The target is a NifB/NifX family molybdenum-iron cluster-binding protein from Candidatus Hadarchaeum sp.

Target sequence: MAKVKIAIATDGRKGLGDEVAEHFAKAETFTIVTIEGKKAHVEIMENPAAKLLKGRGPTVVRLLRDNGVNTVVAGGFGSGSLALLRQGGFCVARVQPKVKVSEVIRSELYKNTF

Starting nanobody, numbered sequentially along the chain: QVQLVESGGGLVQAGDSLRLSCAASGRTSSVSIYAWFRQAPGKEREFVAAISRILGRTYYADSVRGRFTISKDNAKNTVNLRMNSLKSEDTAIYYCAAAHVLDFGRPSDPEDYDYWGQGTQVTVSS

Structure prediction before any mutation:
Amino acid sequence: MAKVKIAIATDGRKGLGDEVAEHFAKAETFTIVTIEGKKAHVEIMENPAAKLLKGRGPTVVRLLRDNGVNTVVAGGFGSGSLALLRQGGFCVARVQPKVKVSEVIRSELYKNTF
Amino acid sequence: QVQLVESGGGLVQAGDSLRLSCAASGRTSSVSIYAWFRQAPGKEREFVAAISRILGRTYYADSVRGRFTISKDNAKNTVNLRMNSLKSEDTAIYYCAAAHVLDFGRPSDPEDYDYWGQGTQVTVSS
Repeated sequence: MAKVKIAIATDGRKGLGDEVAEHFAKAETFTIVTIEGKKAHVEIMENPAAKLLKGRGPTVVRLLRDNGVNTVVAGGFGSGSLALLRQGGFCVARVQPKVKVSEVIRSELYKNTF
Repeated sequence: QVQLVESGGGLVQAGDSLRLSCAASGRTSSVSIYAWFRQAPGKEREFVAAISRILGRTYYADSVRGRFTISKDNAKNTVNLRMNSLKSEDTAIYYCAAAHVLDFGRPSDPEDYDYWGQGTQVTVSS
């Protein structure tokens, strides 16, 4: 199976136990899930852009690209962020807020990895 | 900016299998989800199946679950629909569609899809 690196917008550090944050660029953290074949690795990344007044979208997208992320998940996205994500070739998924990271990942791993 | 071309349609008998293919070209790196829809004469366009581009998560309408299989080849930019155990009610024009944003709760809404193919006819006779 192909290598996939997913950034899920979160406001905590609980990994799979966190809920998806409402806003992509304002999220406190990104929960990074790397899937290689049947293996998954979870790590937490701080979002240095969370406190910026301007330029959140460009900062976040650059950060995620530099870290090899190819898929992003959040409750919502600003139009500027979506434009940058589209230009960068990211897959983009929107979920209802407060859905757990584990629910997003289990669905992907269960249906497509097994 | 994304072009979709369907192929593989035709006339088959009930119980037969058929494989549809959708060739995607252009700015395909921005596509998050591909789908098949179908439209029978006198009916509204209905969702058949969808697949996410990177993760390969699949979605199926209840009427086709267990009979149809959607798959993709990211290297060739093709999305395929294998249709087994075909029934006369599967007769329709089948359309390939693509969208930039995947909405986990609603992959079946045609209004969320940005790009559409011209369609390929599938006719199932008894």

All structures and binding effects described here are predicted by computation, and none is measured in the laboratory.

## Round 1: S30->A/D103->V

In the binder, S30 of CDR1 rests against the target's R86, and D103 of CDR3 forms a salt bridge with the target's R94. With S30->A/D103->V, predicted affinity decreases, so the starting nanobody remains the working design.

A30 keeps its contact, but V103 only grazes R94. The binder's H100 gains contact with target V92, while the binder's R106 comes close to R94, which is also positive. That repulsion may contribute, although the two mutations cannot be judged separately.

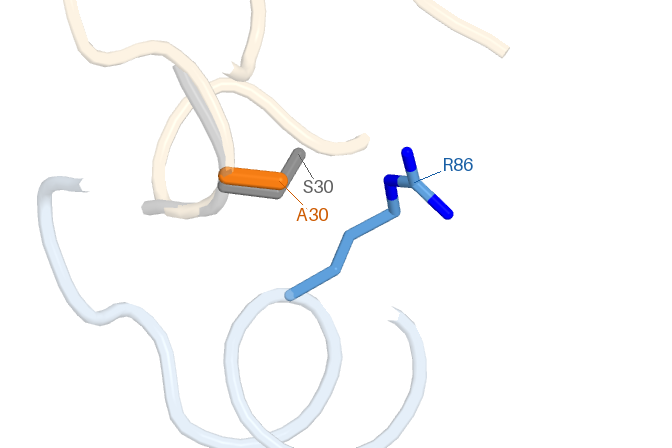
S30->A beside target R86, with the old side chain gray, the new one orange and target residues blue. These views use one predicted model apiece and draw its polar contacts as dashes; the text follows the consensus of the predictions, so the two can differ.

## Round 2: H100->N

The binder's H100, in CDR3, lies against R86 on a target helix. Predicted affinity decreases sharply with H100->N, and the mutation is dropped.

The variant has no reliable binding pose, so its contacts cannot be read. Asparagine is polar and smaller than histidine, and probably cannot replace the ring's packing surface.

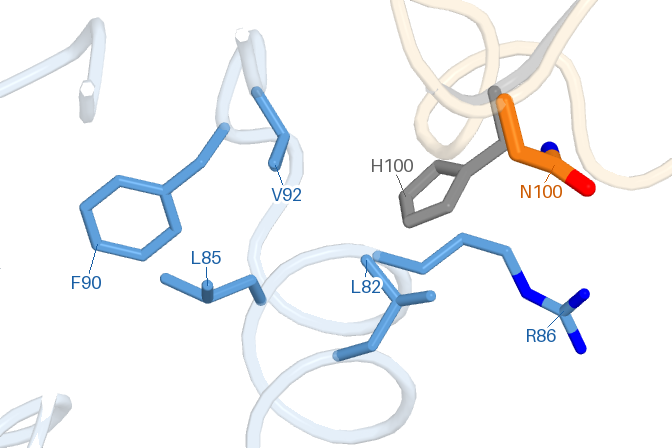
H100->N with target L82, L85, R86, F90 and V92.

## Round 3: H100->E

H100->E puts a negative charge in place of the binder ring that touches target R86. The result is a large decrease in predicted affinity, and histidine stays.

Again the binder cannot be placed with confidence. Glutamate could in principle pair with arginine, but the target's L82, L85 and V92 are also nearby, and a charge is probably costly among such nonpolar side chains.

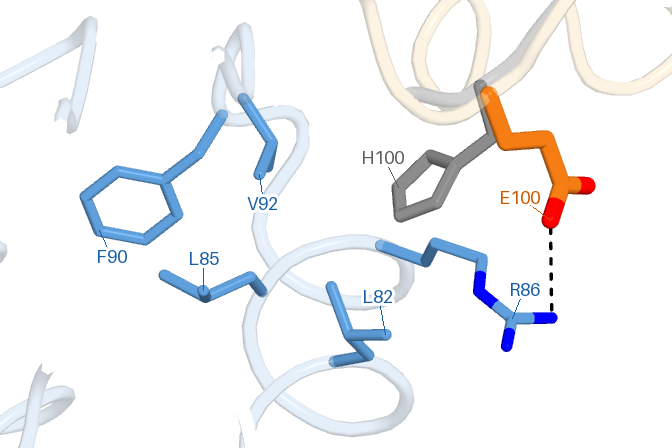
H100->E with target L82, L85, R86, F90 and V92.

## Round 4: D103->T

D103->T replaces the binder's salt bridge partner for target R94 with a small, neutral, polar residue. Predicted affinity increases, and this becomes the working design.

T103 hardly touches R94, so the salt bridge appears dispensable. The gains lie elsewhere in CDR3: H100 meets target V92, V101 meets target L82, and F104 meets target E108. Threonine's branched side chain may help the loop settle against the target. Valine is branched too, but round 1 changes a second position and gives no clean comparison.

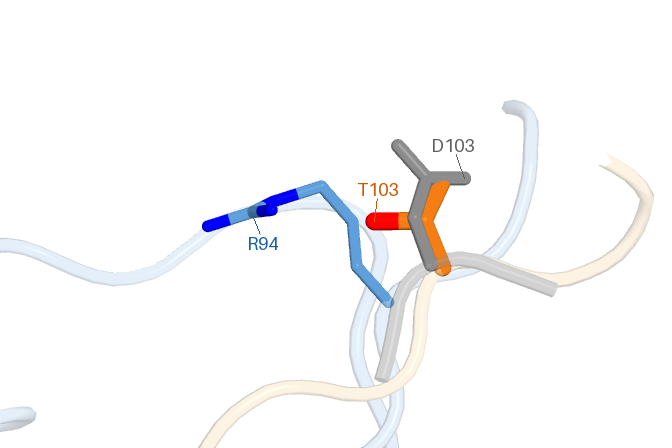
D103->T beside target R94.

## Round 5: S30->G/V101->Y

The binder's S30 now touches target R86 and G89, while its V101 sits among target L82, V92 and R94. S30->G/V101->Y decreases predicted affinity heavily and is set aside.

No dependable pose emerges. Tyrosine may be too large for the valine's space, or glycine may loosen CDR1. Either mutation could be responsible.

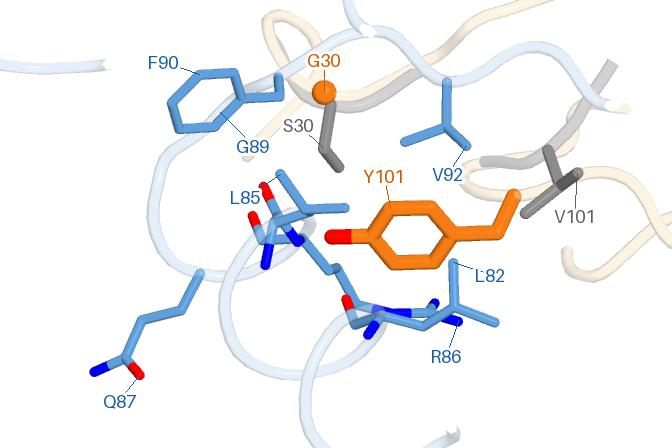
S30->G/V101->Y laid onto the working design's pose, with target L82, R86, G89 and V92 among the residues drawn.

## Round 6: F104->T

The binder's F104 makes a backbone-to-backbone hydrogen bond with target R94, and its ring contacts target V95, V104 and E108. Predicted affinity decreases greatly with F104->T, so phenylalanine is retained.

The modelled complex becomes uncertain. Threonine has the same backbone groups, so the likely loss is the large nonpolar ring that covers the two target valines.

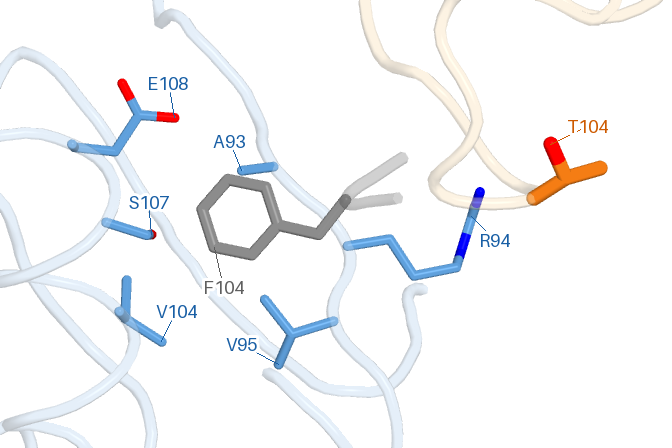
F104->T laid onto the working design's pose, with target R94, V95, V104 and E108 among the residues drawn.

## Round 7: H100->N

H100->N returns, this time alongside T103. Here the binder's histidine contacts target L85, R86 and V92 and hydrogen-bonds to the backbone of target F90. Once more the decrease in predicted affinity is large, and the working design is unchanged.

There is no trustworthy pose. Asparagine can also form hydrogen bonds, so its poor showing in both backgrounds suggests that the ring's packing matters more.

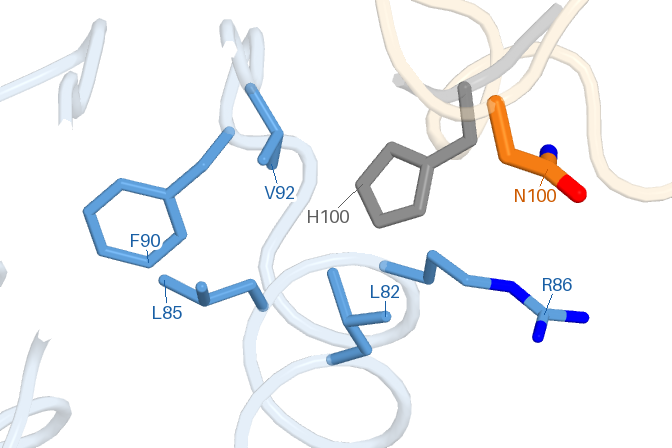
H100->N with target L82, L85, R86, F90 and V92.

## Round 8: D114->S

The binder's D114, late in CDR3, only brushes target R86. With D114->S, predicted affinity decreases steeply, and aspartate is kept.

The variant lacks a convincing pose, and so faint a contact does not explain the loss. The aspartate may support the loop's shape or attract R86 from a distance.

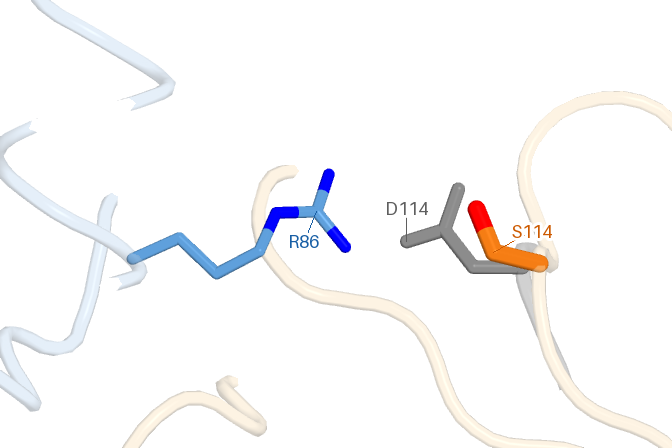
D114->S laid onto the working design's pose, near target R86.

## Round 9: F104->Y

F104->Y adds a hydroxyl to the binder ring that lies against target V95, V104 and E108. A large decrease in predicted affinity follows, and the mutation is discarded.

The binder has no well-defined placement. The hydroxyl may crowd the site or become buried without a hydrogen-bonding partner. Together with round 6, this suggests a need for both the size and the nonpolar character of phenylalanine.

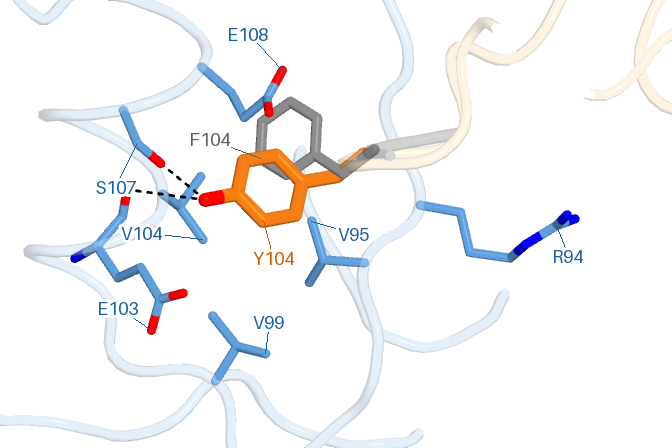
F104->Y with target R94, V95, V104, S107 and E108 among the residues drawn.

## Round 10: H100->F/L102->F

The binder's H100 contacts target L85, R86 and V92 and the backbone of F90. Its L102 touches target A93 and forms backbone hydrogen bonds with V92 and R94, as neighboring beta strands do. H100->F/L102->F increases predicted affinity, and both mutations enter the working design.

F100 gives up the hydrogen bond to F90 but keeps the other contacts and reaches L82, which the binder's V101 no longer touches. F102 preserves the backbone pairing and loses the A93 contact. A nonpolar ring plausibly suits the leucines and valine around position 100, but neither mutation can be credited alone.

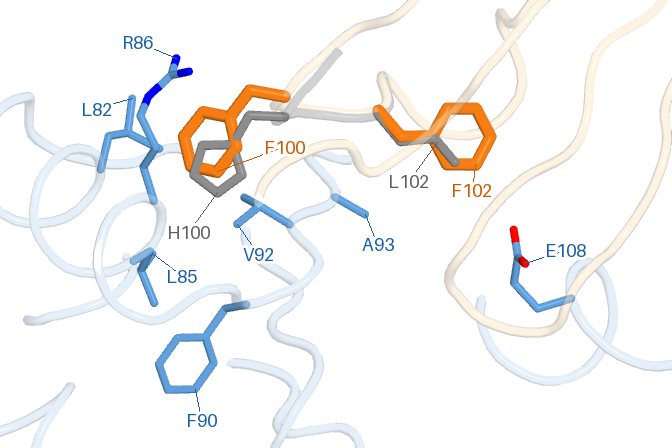
H100->F/L102->F with target L82, L85, R86, V92 and A93 among the residues drawn.

## Round 11: S32->W/F100->D

The binder's S32, in CDR1, hydrogen-bonds to the backbone of target V92, and its F100 lies against target L82, L85, R86 and V92. Predicted affinity decreases drastically with S32->W/F100->D, and neither is carried forward.

No credible pose is found. Tryptophan replaces a small hydrogen-bonding residue with a bulky one, while aspartate brings charge to a mostly nonpolar patch, as glutamate does in round 3. Either could account for the result.

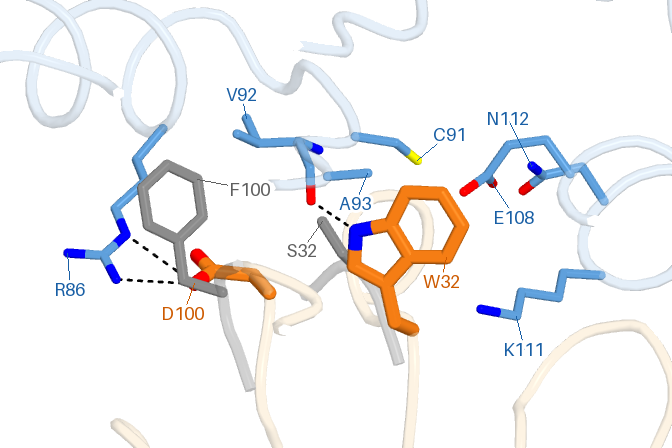
S32->W/F100->D with target R86, C91, V92 and A93 among the residues drawn.

## Round 12: F100->M/F104->Y

F100->M/F104->Y alters the binder ring at target L82, L85, R86 and V92, and the one at target V95, V104, S107 and E108. The pair decreases predicted affinity by a wide margin, so both phenylalanines stay.

The pose is again unreliable. F104->Y alone has a similar effect in round 9, so this round says little about methionine at position 100.

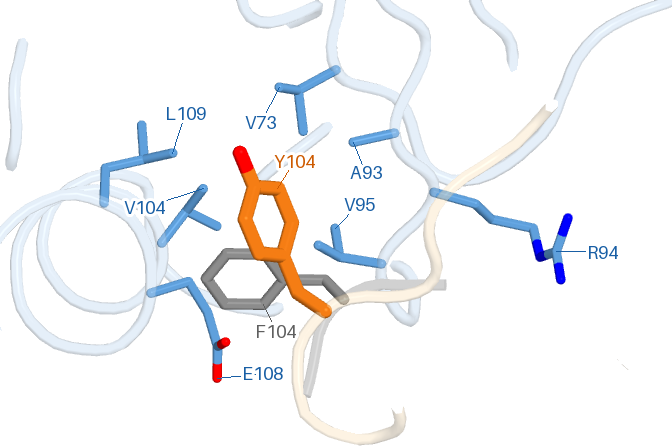
F104->Y with target V73, A93, V95, V104 and E108 among the residues drawn.

## Round 13: V101->A

The binder's V101 rests on V92 and R94 of the target strand. V101->A brings a large decrease in predicted affinity and is not adopted.

The prediction settles on no clear pose. Alanine offers less packing surface and favors an extended backbone less than valine does, so it may weaken the pairing of CDR3 with this strand.

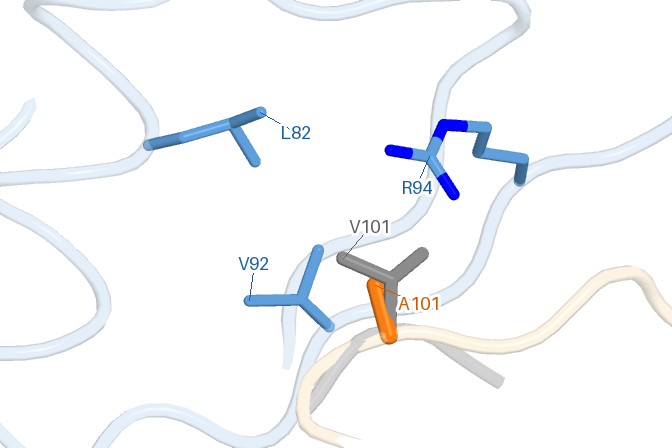
V101->A with target L82, V92 and R94.

## Round 14: I54->F

In CDR2, the binder's I54 touches target T71, C91 and E108. Predicted affinity increases with I54->F, which joins the working design.

F54 keeps T71 and trades the other contacts for target I6, V73 and V104. The larger ring seems to fill a nonpolar space between the target's strands and the helix carrying V104. That apparently outweighs a lost hydrogen bond from the binder's R57 to the backbone of target S107.

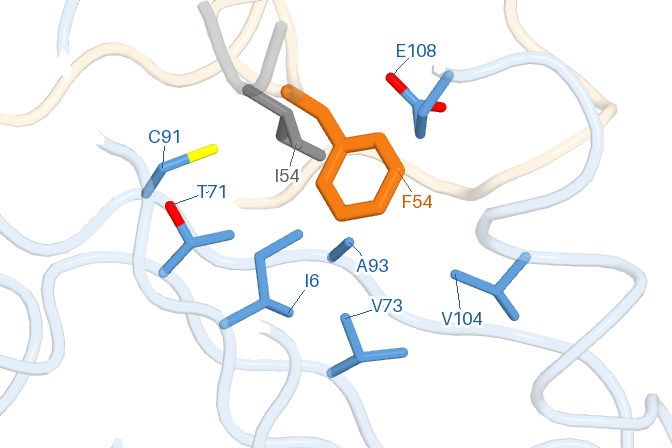
I54->F with target I6, T71, V73, C91, V104 and E108 among the residues drawn.

## Round 15: S32->Y

S32->Y replaces the binder serine that hydrogen-bonds to the backbone of target V92. Predicted affinity decreases severely, and serine remains.

The complex cannot be modelled with confidence. Tyrosine also has a hydroxyl, but holds it much farther from the backbone on a bulky ring. There is probably little room here, which would also fit the tryptophan result in round 11.

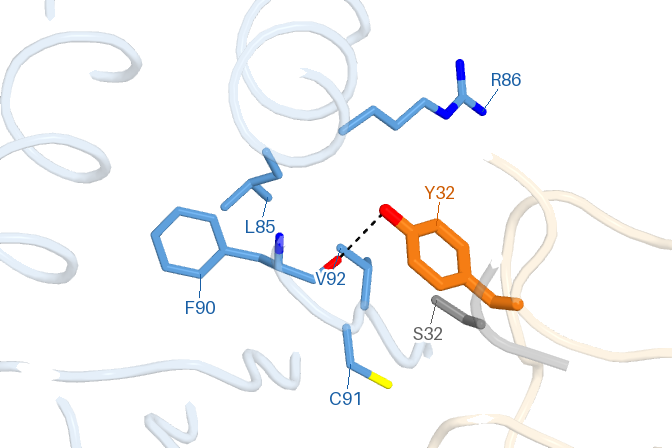
S32->Y with target L85, R86, F90, C91 and V92.

## Round 16: T103->K/F104->H

In the working design, the binder's T103 now hydrogen-bonds to target R94. Its F104 pairs with the R94 backbone and contacts target V95, E103 and V104. T103->K/F104->H causes a large decrease in predicted affinity and is left behind.

The binder shifts position. K103 only skims the target's R106, H104 holds no lasting contact, and the binder's V101 leaves R94. Lysine may be repelled by R94, and histidine may be too polar for the valines, but their effects are not separated.

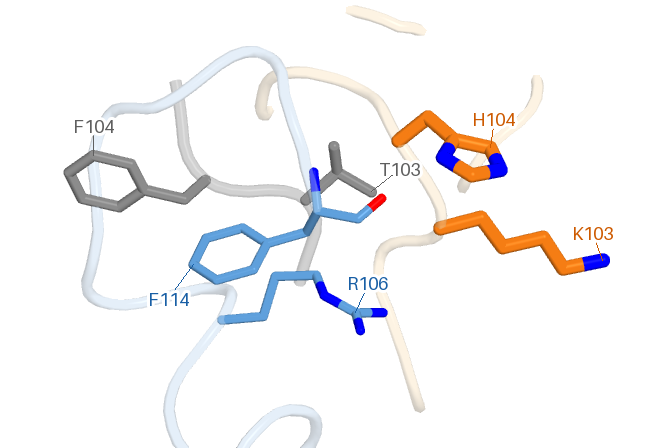
T103->K/F104->H near target R106 and F114, with the old binder laid onto the new pose.

## Round 17: F102->N

The binder's F102 engages the target through backbone hydrogen bonds with V92 and R94. With F102->N, predicted affinity decreases strongly, so the working design keeps its ring.

N102 makes the same backbone bonds, but the binder's L55 loses target V4 and I35, and its F104 loses target V104. The contacts at position 102 do not explain this. The phenylalanine may act indirectly, holding CDR2 and CDR3 in place.

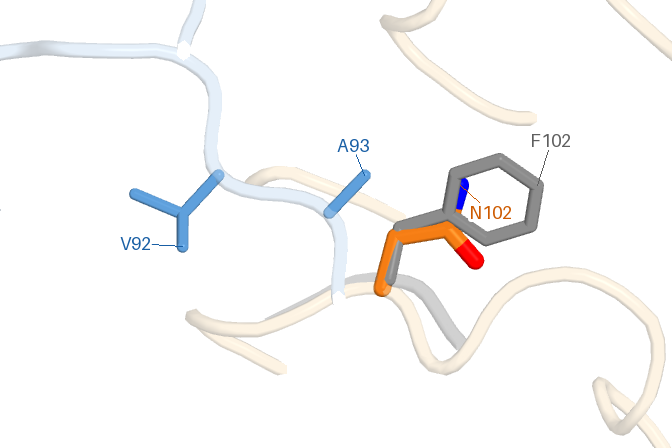
F102->N with target V92 and A93.

## Round 18: S29->F

The binder's S29, in CDR1, makes only glancing contact with target G89. S29->F leaves predicted affinity essentially unchanged and is not carried forward.

F29 lies against target Q87 and G89. A polar side chain and a glycine probably offer a ring little nonpolar surface to bury, so the added contact brings no clear benefit.

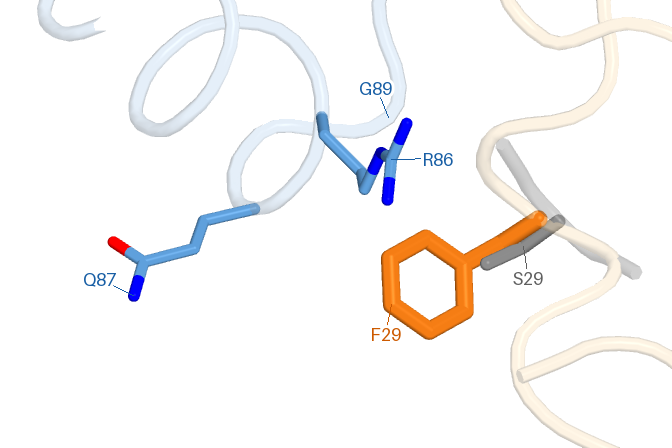
S29->F with target R86, Q87 and G89.

## The final design and what the target wants

The best design is the one from round 14. It carries I54->F/H100->F/L102->F/D103->T, has a confidently modelled interface, and shows a large increase in predicted affinity over the starting nanobody.

Final sequence: QVQLVESGGGLVQAGDSLRLSCAASGRTSSVSIYAWFRQAPGKEREFVAAISRFLGRTYYADSVRGRFTISKDNAKNTVNLRMNSLKSEDTAIYYCAAAFVFTFGRPSDPEDYDYWGQGTQVTVSS

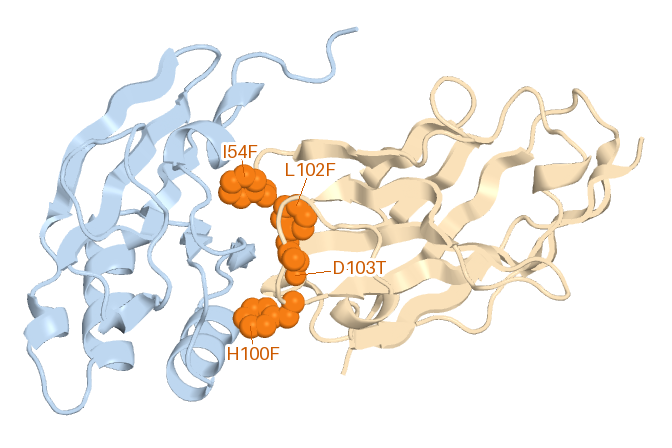
The final complex, with the target pale blue, the binder pale orange and the side chains that differ from the start as orange spheres.

The predictions favor a CDR3 that pairs its backbone with the target strand at V92 and R94, through binder positions 102 and 104. Around that pairing they favor nonpolar side chains: phenylalanine at 100 against target L82, L85, R86 and V92, valine at 101, phenylalanine at 102, and phenylalanine at 104 against target V95 and V104. At binder position 103, neutral threonine is preferred to aspartate, despite the lost salt bridge.

In CDR2, the predictions favor phenylalanine at 54, reaching target I6, V73 and V104. Beside it, the binder's L55 covers target V4, I6 and I35, and its R57 forms a salt bridge with target E108, though neither is varied here. The binder's small S32 and acidic D114 both appear worth keeping.

The predictions argue against asparagine or an acidic residue at binder position 100, alanine at 101, asparagine at 102, threonine or tyrosine at 104, and a bulky ring at 32. An added aromatic ring seems to help where the target has nonpolar space to fill, as at binder position 54, and makes little difference at the edge of the site, as at position 29.